The target is an Asp23/Gls24 family envelope stress response protein from an Actinomycetes bacterium, possibly a single domain of it.

Target sequence: MSLVIANDRGSVTFAGDVLDAIAVRSAESVAGVKVRRRRSVDLADSRAKLSLEVARGDASLAEVGARVQLAVEDAFVAHLSRDVTVDIAIEELR

Starting nanobody (VHH), numbered sequentially along the chain: EVQLVESGGGVVQPGGSLRLSCVASRITFSLSLMAWYRQTPGNQRDWLATINKSSRAVYADSVKGRFTVSRDNAKNTVYLQMNSLRPEDTALYYCRDADGSYWGQGTLVTVSS

A model of the two together, with the target as the first chain:
Amino acid sequence: MSLVIANDRGSVTFAGDVLDAIAVRSAESVAGVKVRRRRSVDLADSRAKLSLEVARGDASLAEVGARVQLAVEDAFVAHLSRDVTVDIAIEELR
Amino acid sequence: EVQLVESGGGVVQPGGSLRLSCVASRITFSLSLMAWYRQTPGNQRDWLATINKSSRAVYADSVKGRFTVSRDNAKNTVYLQMNSLRPEDTALYYCRDADGSYWGQGTLVTVSS
Repeated sequence: MSLVIANDRGSVTFAGDVLDAIAVRSAESVAGVKVRRRRSVDLADSRAKLSLEVARGDASLAEVGARVQLAVEDAFVAHLSRDVTVDIAIEELR
Repeated sequence: EVQLVESGGGVVQPGGSLRLSCVASRITFSLSLMAWYRQTPGNQRDWLATINKSSRAVYADSVKGRFTVSRDNAKNTVYLQMNSLRPEDTALYYCRDADGSYWGQGTLVTVSS
């Protein structure tokens, strides 16, 4: 699914692979986090869904999830001026 | 080395308010993610809130609407404003540098019923 932003000069289109890359790269900027399988970003619902593998540590998993949500939200604001709801599933501890 | 010092704890009545502070001695504080936790006797530490470098925050459901985290990067300080306090909020509160494995020593909050 793509995002199209219209303006006075026409439109700018962000392909779904670009939206997925923004979400994955920003999520993986959080230490100990890998995105297991890319999940879709659905900007019609303003939602990104990510499945994570998380390294064990002394932070709670709730904190790790919150850090990922904030990193992804910041990336979408920075690149697209869009807020997204980020749903996290921590599916593996390593 | 990072050192985190919490302060502002004390004894308050139910329904009262407190503001906690956590001062960090870390050169890159403006780039740090900071978190608040609390711990009651016999229980694991509970995550409460996280604030990123842009002052965006996420809250645990148990405190959403009552607690507010904020930061002042010029003072290397993160704050926790606690309103509508309840006896079950009695705990040792400590901050954490989420990028490292550092914890403060905590500041005690007692809400007497």

All structures and binding effects described here are computed predictions, not experimental findings.

The first variant changes the binder's Asn52 to Tyr and Ser54 to Pro, both in CDR2. Asn52 hydrogen-bonds to the target's Asp74, which Ser54 only grazes. When you put these mutations into the binder, predicted affinity for the target falls, and the starting design remains the template, the best design so far and the base for further mutations. The variant has no reliable modelled placement on the target. Tyrosine may be too large for the space beside Asp74, and proline may distort the loop, but the two effects cannot be separated.

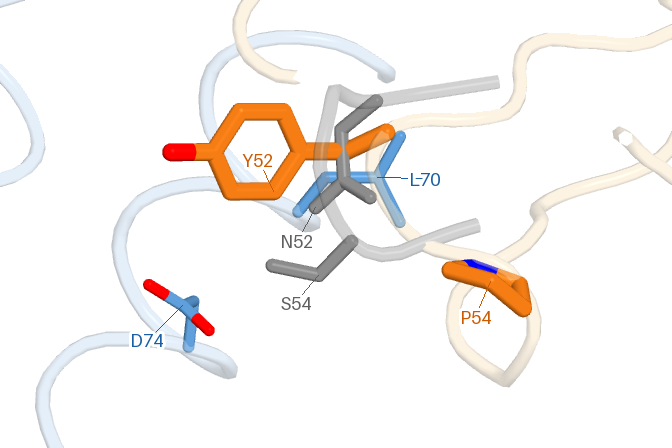
Asn52 to Tyr and Ser54 to Pro near the target's Leu70 and Asp74, with old side chains in gray, new ones in orange and target residues in blue. Dashes in these pictures mark polar contacts in a single prediction; the discussion ignores those that don't recur across predictions.

The next variant takes Ala35 to Tyr in CDR1 and Arg56 to Tyr in CDR2. Ala35 sits at the edge of contact with the target's Glu63, while Arg56 forms salt bridges with the target's Glu73 and Asp74. The pair leaves the nanobody a weaker predicted binder, and the template stays. No dependable complex emerges. Tyrosine cannot replace arginine's positive charge opposite an acidic patch, and a ring in place of the small Ala35 could also cause crowding.

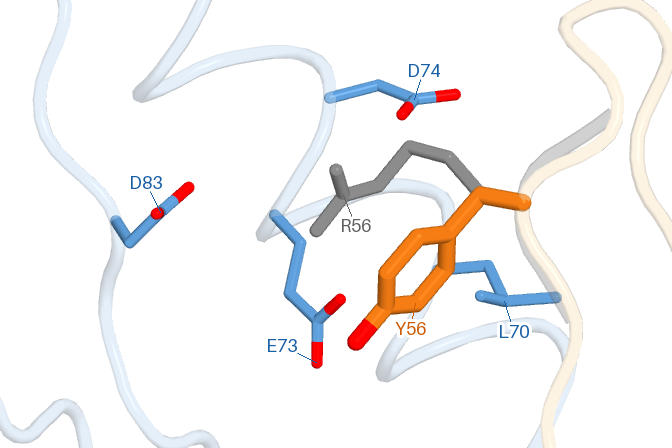
Arg56 to Tyr, overlaid on the template's pose, with the target's Leu70, Glu73, Asp74 and Asp83.

Arg56 to Leu is paired with Val58 to Pro. Arg56 holds those same salt bridges, and Val58, also in CDR2, rests against Ala66 and Leu70 on the target's helix. Set against the template, this variant is predicted to bind less well and is dropped. Its position on the target is uncertain. Leucine offers the acidic residues no charge, and proline, lacking a backbone NH, may disturb the strand that carries position 58.

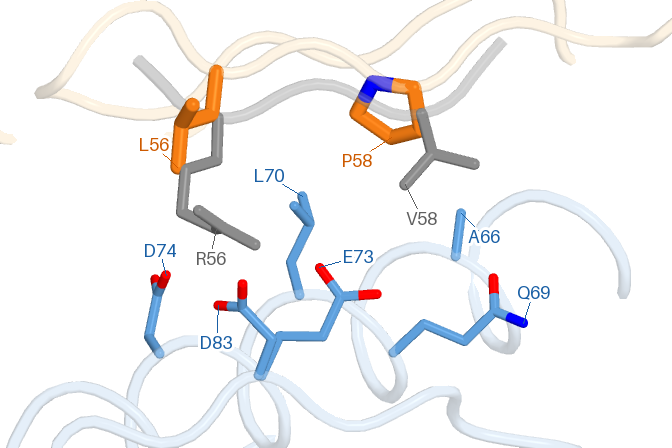
Arg56 to Leu and Val58 to Pro, with the target's Ala66, Gln69, Leu70, Glu73, Asp74 and Asp83.

Another variant combines Asn52 to Lys with Arg96 to Val. Asn52 hydrogen-bonds to the target's Asp74. Arg96, in CDR3, forms salt bridges with the target's Asp58 and Glu63 and lies against its Ala59. With these mutations, the modelled association seems to deteriorate, so the template is kept. There is no trustworthy pose to inspect. Lysine complements Asp74 in charge but may be too long for the site, and valine gives up the charge pairing at position 96.

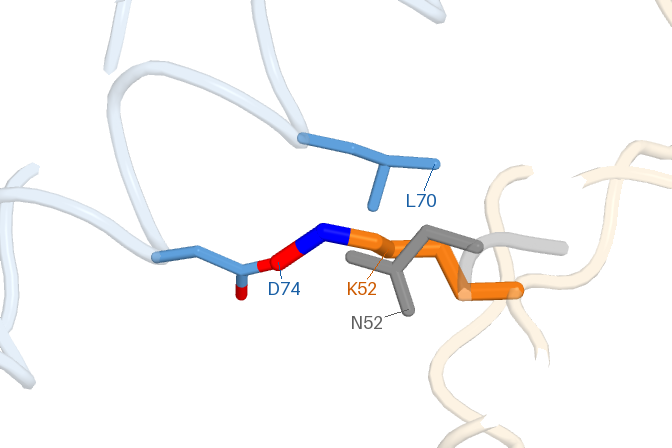
Asn52 to Lys beside the target's Leu70 and Asp74.

Leu33 to Tyr in CDR1 comes with Ala98 to Trp in CDR3. Both original residues meet the target's Arg67, Leu33 by side-chain packing and Ala98 through a backbone hydrogen bond. The short version for this pair: binding is predicted to be much better, and the variant becomes the template.

Tyr33 lies against the target's Arg67 and Leu70 and hydrogen-bonds to its Asp74, while Trp98 covers its Ala59, Glu63 and Arg67. The binder's Arg56 trades the salt bridge with Asp74 for one with the target's Asp83. The binder's Tyr37 loses a hydrogen bond to the backbone of the target's Ser60, and Arg96 leaves Ala59. The rings probably help by burying more of the helix, including the nonpolar stem of Arg67, though this variant cannot divide the credit between them.

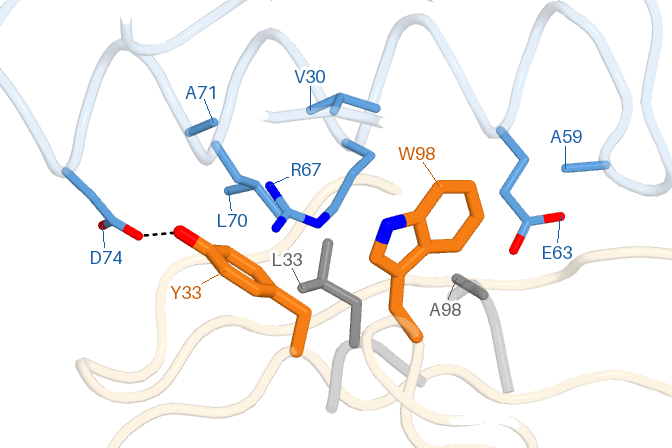
Leu33 to Tyr and Ala98 to Trp, with the target's Val30, Ala59, Glu63, Arg67, Leu70, Ala71 and Asp74.

Asn52 to Ser is a single mutation at a residue that hydrogen-bonds to the target's Asp74. When you put it into the binder, predicted affinity rises, and Ser52 is carried forward in the new template. Serine keeps the hydrogen bond and also contacts the target's Leu70. Nearby, the binder's Ser54 gains a hydrogen bond to Asp74, Lys53 settles against that residue, and Tyr33 reaches the target's Ala71. In exchange, the binder's Trp47, Arg56 and Trp98 lose, respectively, contact with Ala62, the salt bridge with Glu73 and contact with Ala59. The shorter side chain probably lets CDR2 close more snugly around Asp74.

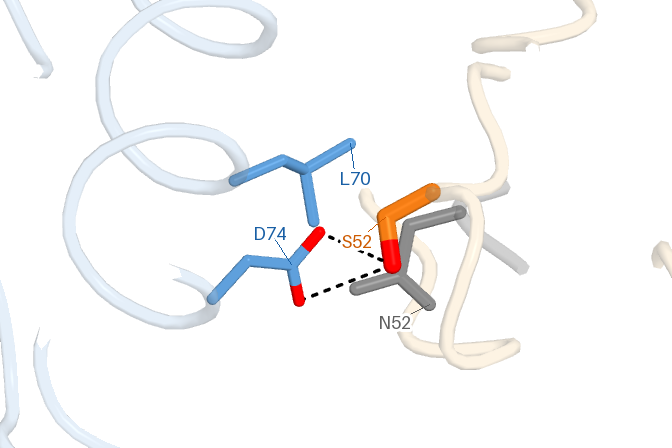
Asn52 to Ser with the target's Leu70 and Asp74.

The following variant returns Tyr33 to Leu and changes Ser54 to Thr. Tyr33 contacts the target's Arg67, Leu70 and Ala71, and both it and Ser54 hydrogen-bond to Asp74. These mutations leave the nanobody a far weaker predicted binder, and neither is kept. The model cannot place the variant with confidence. Threonine retains a hydroxyl whereas leucine loses both hydroxyl and ring, so position 33 is the likelier cause, although threonine's extra methyl could contribute.

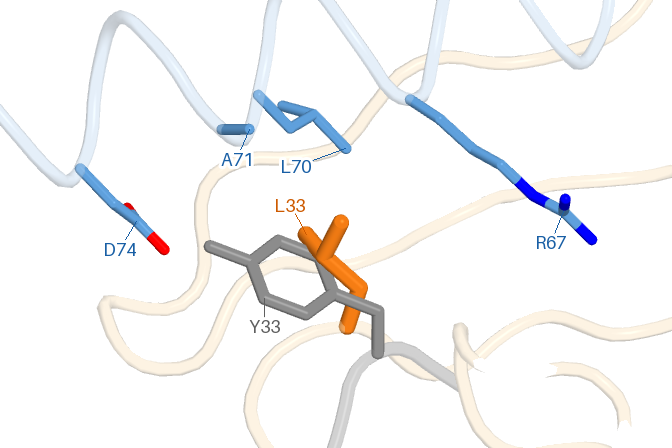
Tyr33 to Leu with the target's Arg67, Leu70, Ala71 and Asp74.

Tyr33 to Leu also appears with Ser52 to Tyr. In the template, both positions touch the target's Leu70 and hydrogen-bond to its Asp74. Compared with the template, the variant's computed binding is far inferior, and it is set aside without a reliable pose. A tyrosine at 52 evidently does not stand in for one at 33, perhaps because a ring does not fit where serine sits close to the helix.

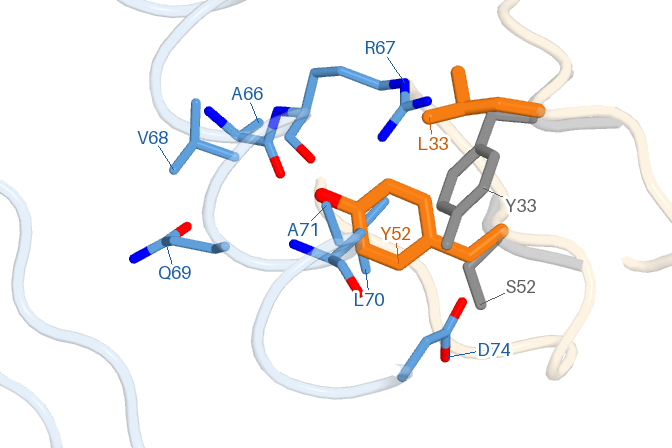
Tyr33 to Leu and Ser52 to Tyr, overlaid on the template's pose, with the target's helix from Ala66 to Ala71 and its Asp74.

Tyr33 to Ala is combined with Arg56 to Tyr. Tyr33 spans the target's helix from Arg67 to Asp74, and Arg56 now lies against the target's Glu73 and pairs with Asp83 in a loop. With these mutations, the predicted association seems to deteriorate sharply, leaving the template unchanged. No convincing bound arrangement is found. Alanine would leave most of the ring's space empty, and tyrosine at 56 cannot form a salt bridge, so either could be responsible.

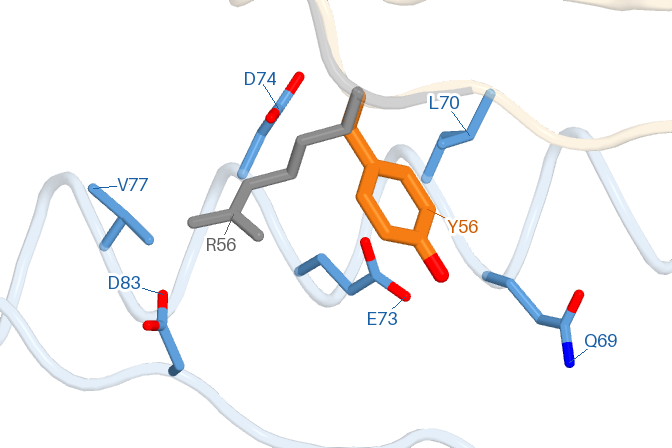
Arg56 to Tyr, overlaid on the template's pose, with the target's Gln69, Leu70, Glu73, Asp74, Val77 and Asp83.

Next come Ser52 to Ile and Arg56 to Lys. Ser52 meets the target's Leu70 and Asp74, and Arg56 meets its Glu73 and Asp83. In short, the prediction is much worse binding, and the template stands. The variant's placement is unresolved. Isoleucine puts a branched, nonpolar group where a hydroxyl served a carboxylate, which is probably costly. Lysine preserves the charge at 56, but its own effect is hidden by the accompanying mutation.

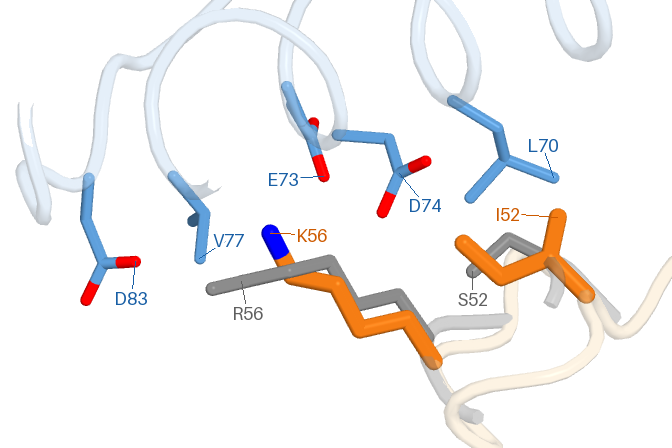
Ser52 to Ile and Arg56 to Lys, with the target's Leu70, Glu73, Asp74, Val77 and Asp83.

A further variant changes Tyr33 to Val and Ser52 to Asp, replacing two residues that hydrogen-bond to the target's Asp74. When you put these into the binder, predicted affinity falls steeply, and the variant is discarded. It yields no credible pose. Valine is too short and nonpolar to reproduce tyrosine's contacts, and aspartate at 52 would be expected to repel Asp74.

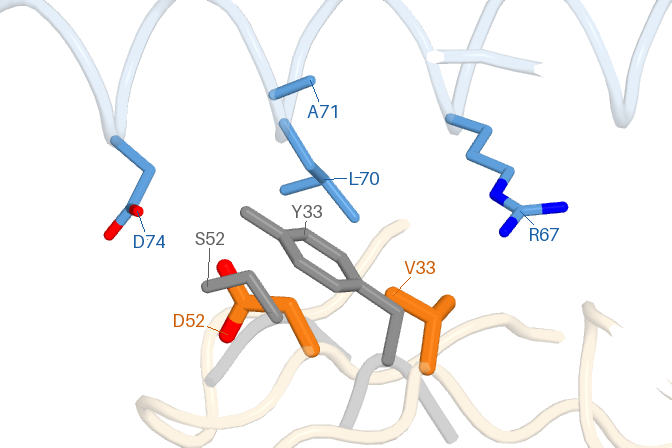
Tyr33 to Val and Ser52 to Asp, with the target's Arg67, Leu70, Ala71 and Asp74.

Ser52 to Ala is paired with Ser54 to Asn. Both serines hydrogen-bond to the target's Asp74, and Ser52 also touches Leu70. The mutations leave the nanobody a weaker predicted binder, so both serines stay. Asn54 still hydrogen-bonds to Asp74, but Ala52 only brushes Leu70 and Asp74. Several shifts that came with Ser52 reverse: the binder's Tyr33 leaves Ala71 and Lys53 leaves Asp74, while Trp47, Arg56 and Trp98 recover their links to Ala62, Glu73 and Ala59. Trp98 also loses a hydrogen bond to the target's Glu63. This suggests that position 52 needs a hydroxyl as well as small size, though Asn54 may share the blame.

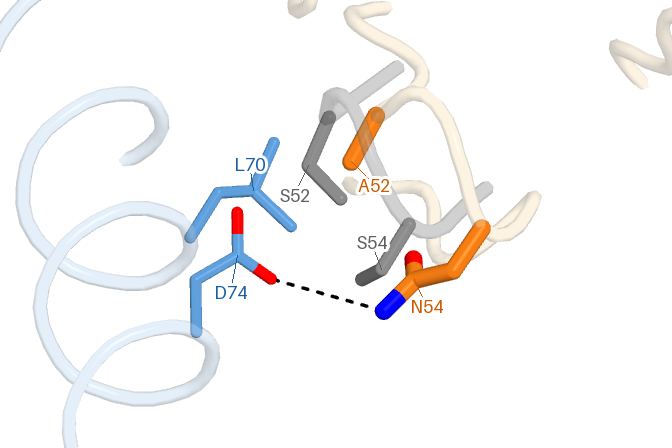
Ser52 to Ala and Ser54 to Asn beside the target's Leu70 and Asp74.

In CDR3, Arg96 to Phe comes with Asp99 to Thr. Arg96 by now makes only slight contact with the target's Glu63, while Asp99 forms a salt bridge with the target's Arg67. Set against the template, the variant is predicted to be far inferior and is not adopted. The model gives it no dependable position. Losing the negative charge opposite Arg67 is a plausible cause, but phenylalanine at 96 could also alter the shape of CDR3.

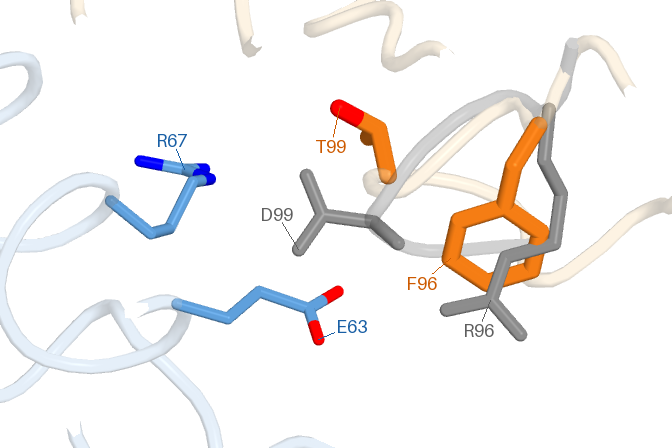
Arg96 to Phe and Asp99 to Thr, overlaid on the template's pose, with the target's Glu63 and Arg67.

Another variant joins Tyr33 to Leu with Val58 to Arg. Tyr33 contacts the target's Arg67, Leu70, Ala71 and Asp74, and Val58 rests on its Ala66 and Leu70. With this pair, the modelled association seems to deteriorate greatly, and the template is retained.

Arg58 keeps valine's contacts and adds a hydrogen bond to the target's Gln69 and a salt bridge with its Glu73. Leu33, however, scarcely reaches Arg67 and Leu70. The binder's Tyr37 gains a hydrogen bond to Arg67, and Lys53 swaps its packing on Asp74 for a backbone hydrogen bond, while the Trp98 hydrogen bond to Glu63 and the Asp99 salt bridge with Arg67 disappear. The new polar contacts apparently fail to make up for the missing tyrosine and the weakened CDR3 contacts.

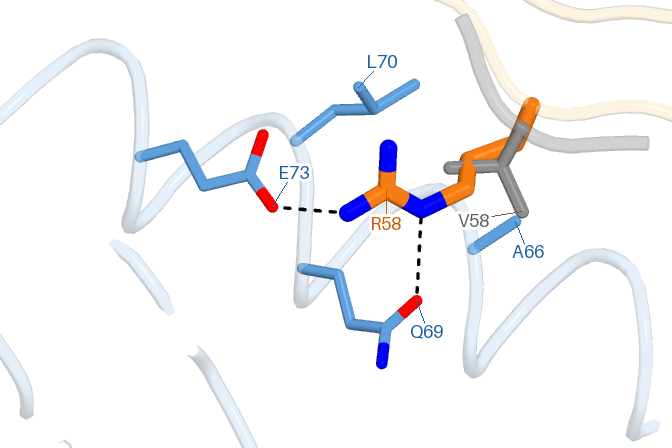
Val58 to Arg with the target's Ala66, Gln69, Leu70 and Glu73.

Lys53 to Tyr and Val58 to Ile both lie in CDR2. Lys53 sits against the target's Asp74, and Val58 against its Ala66 and Leu70. The short version: binding is predicted to improve, and both mutations enter the template. Tyr53 still lies on Asp74, and Ile58 extends valine's contacts to the target's Gln69, although the binder's Tyr33 loses contact with Ala71 and Ser52 stops packing against Leu70. Isoleucine's extra carbon may cover the helix more fully. The contacts reveal no clear advantage for Tyr53, and neither mutation is tested alone.

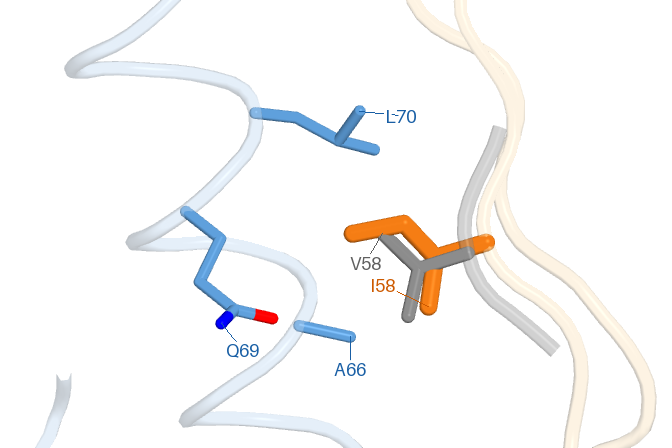
Val58 to Ile with the target's Ala66, Gln69 and Leu70.

Tyr33 to Arg is made on its own. The tyrosine lies against the target's Arg67 and Leu70 and hydrogen-bonds to Asp74. When you put arginine there, predicted affinity drops sharply, and Tyr33 stays. No reliable complex is obtained. Arginine could in principle pair with Asp74, but it would bring a positive charge close to Arg67 and give up the ring's packing. Together with the leucine, alanine and valine variants, this suggests that the site favors a ring tipped with a hydroxyl.

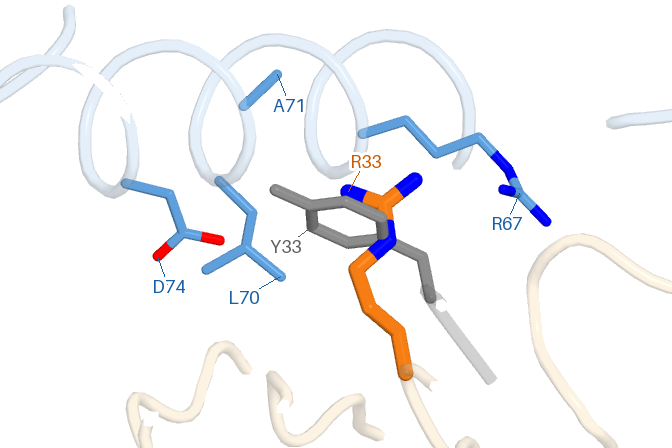
Tyr33 to Arg with the target's Arg67, Leu70, Ala71 and Asp74.

The best design overall carries Leu33 to Tyr, Asn52 to Ser, Lys53 to Tyr, Val58 to Ile and Ala98 to Trp. It is predicted to bind far better than the starting nanobody, and its interface is modelled with confidence.

Final sequence: EVQLVESGGGVVQPGGSLRLSCVASRITFSLSYMAWYRQTPGNQRDWLATISYSSRAIYADSVKGRFTVSRDNAKNTVYLQMNSLRPEDTALYYCRDWDGSYWGQGTLVTVSS

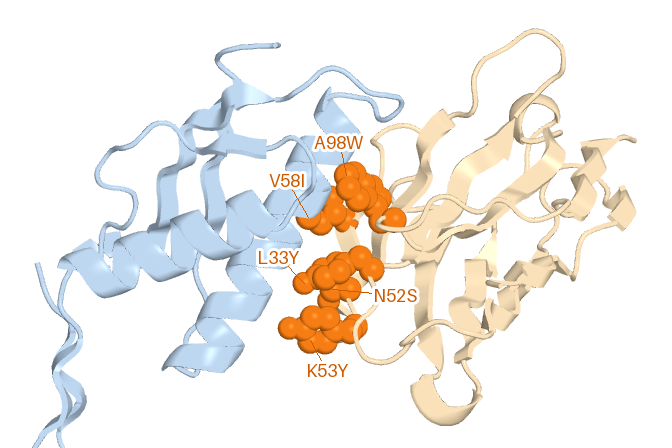
The whole final complex, with the target in pale blue, the binder in pale orange and side chains that differ from the start as orange spheres.

The predictions favor a binder that covers the target's helix from Glu63 to Asp74, with nonpolar packing in the middle and polar partners for the charged residues. Tyr33 has the clearest support, lying across the target's Arg67 and Leu70 while hydrogen-bonding to Asp74. Position 52 favors serine, small and able to donate to Asp74, which is also met by the binder's Ser54, Tyr53 and Arg56. That arginine additionally pairs with the target's Asp83.

On the nonpolar patch, the favored design places Ile58 against the target's Ala66, Gln69 and Leu70, with Thr50 also on Leu70. Toward the other end, the large ring of Trp98 covers the target's Val30, Glu63, Val64 and Arg67 and hydrogen-bonds to Glu63, and the acidic Asp99 pairs with Arg67. The framework contributes Tyr37 against Glu63 and Trp47 against Glu63 and Ala66, although neither is varied here.

The predictions disfavor aliphatic or positively charged residues at 33 and bulky, nonpolar or acidic ones at 52. They also argue against proline in CDR2 and against replacing Arg56, Arg96 or Asp99. Apart from the single mutations at 33 and 52, these preferences rest on paired changes and are less certain for any one position.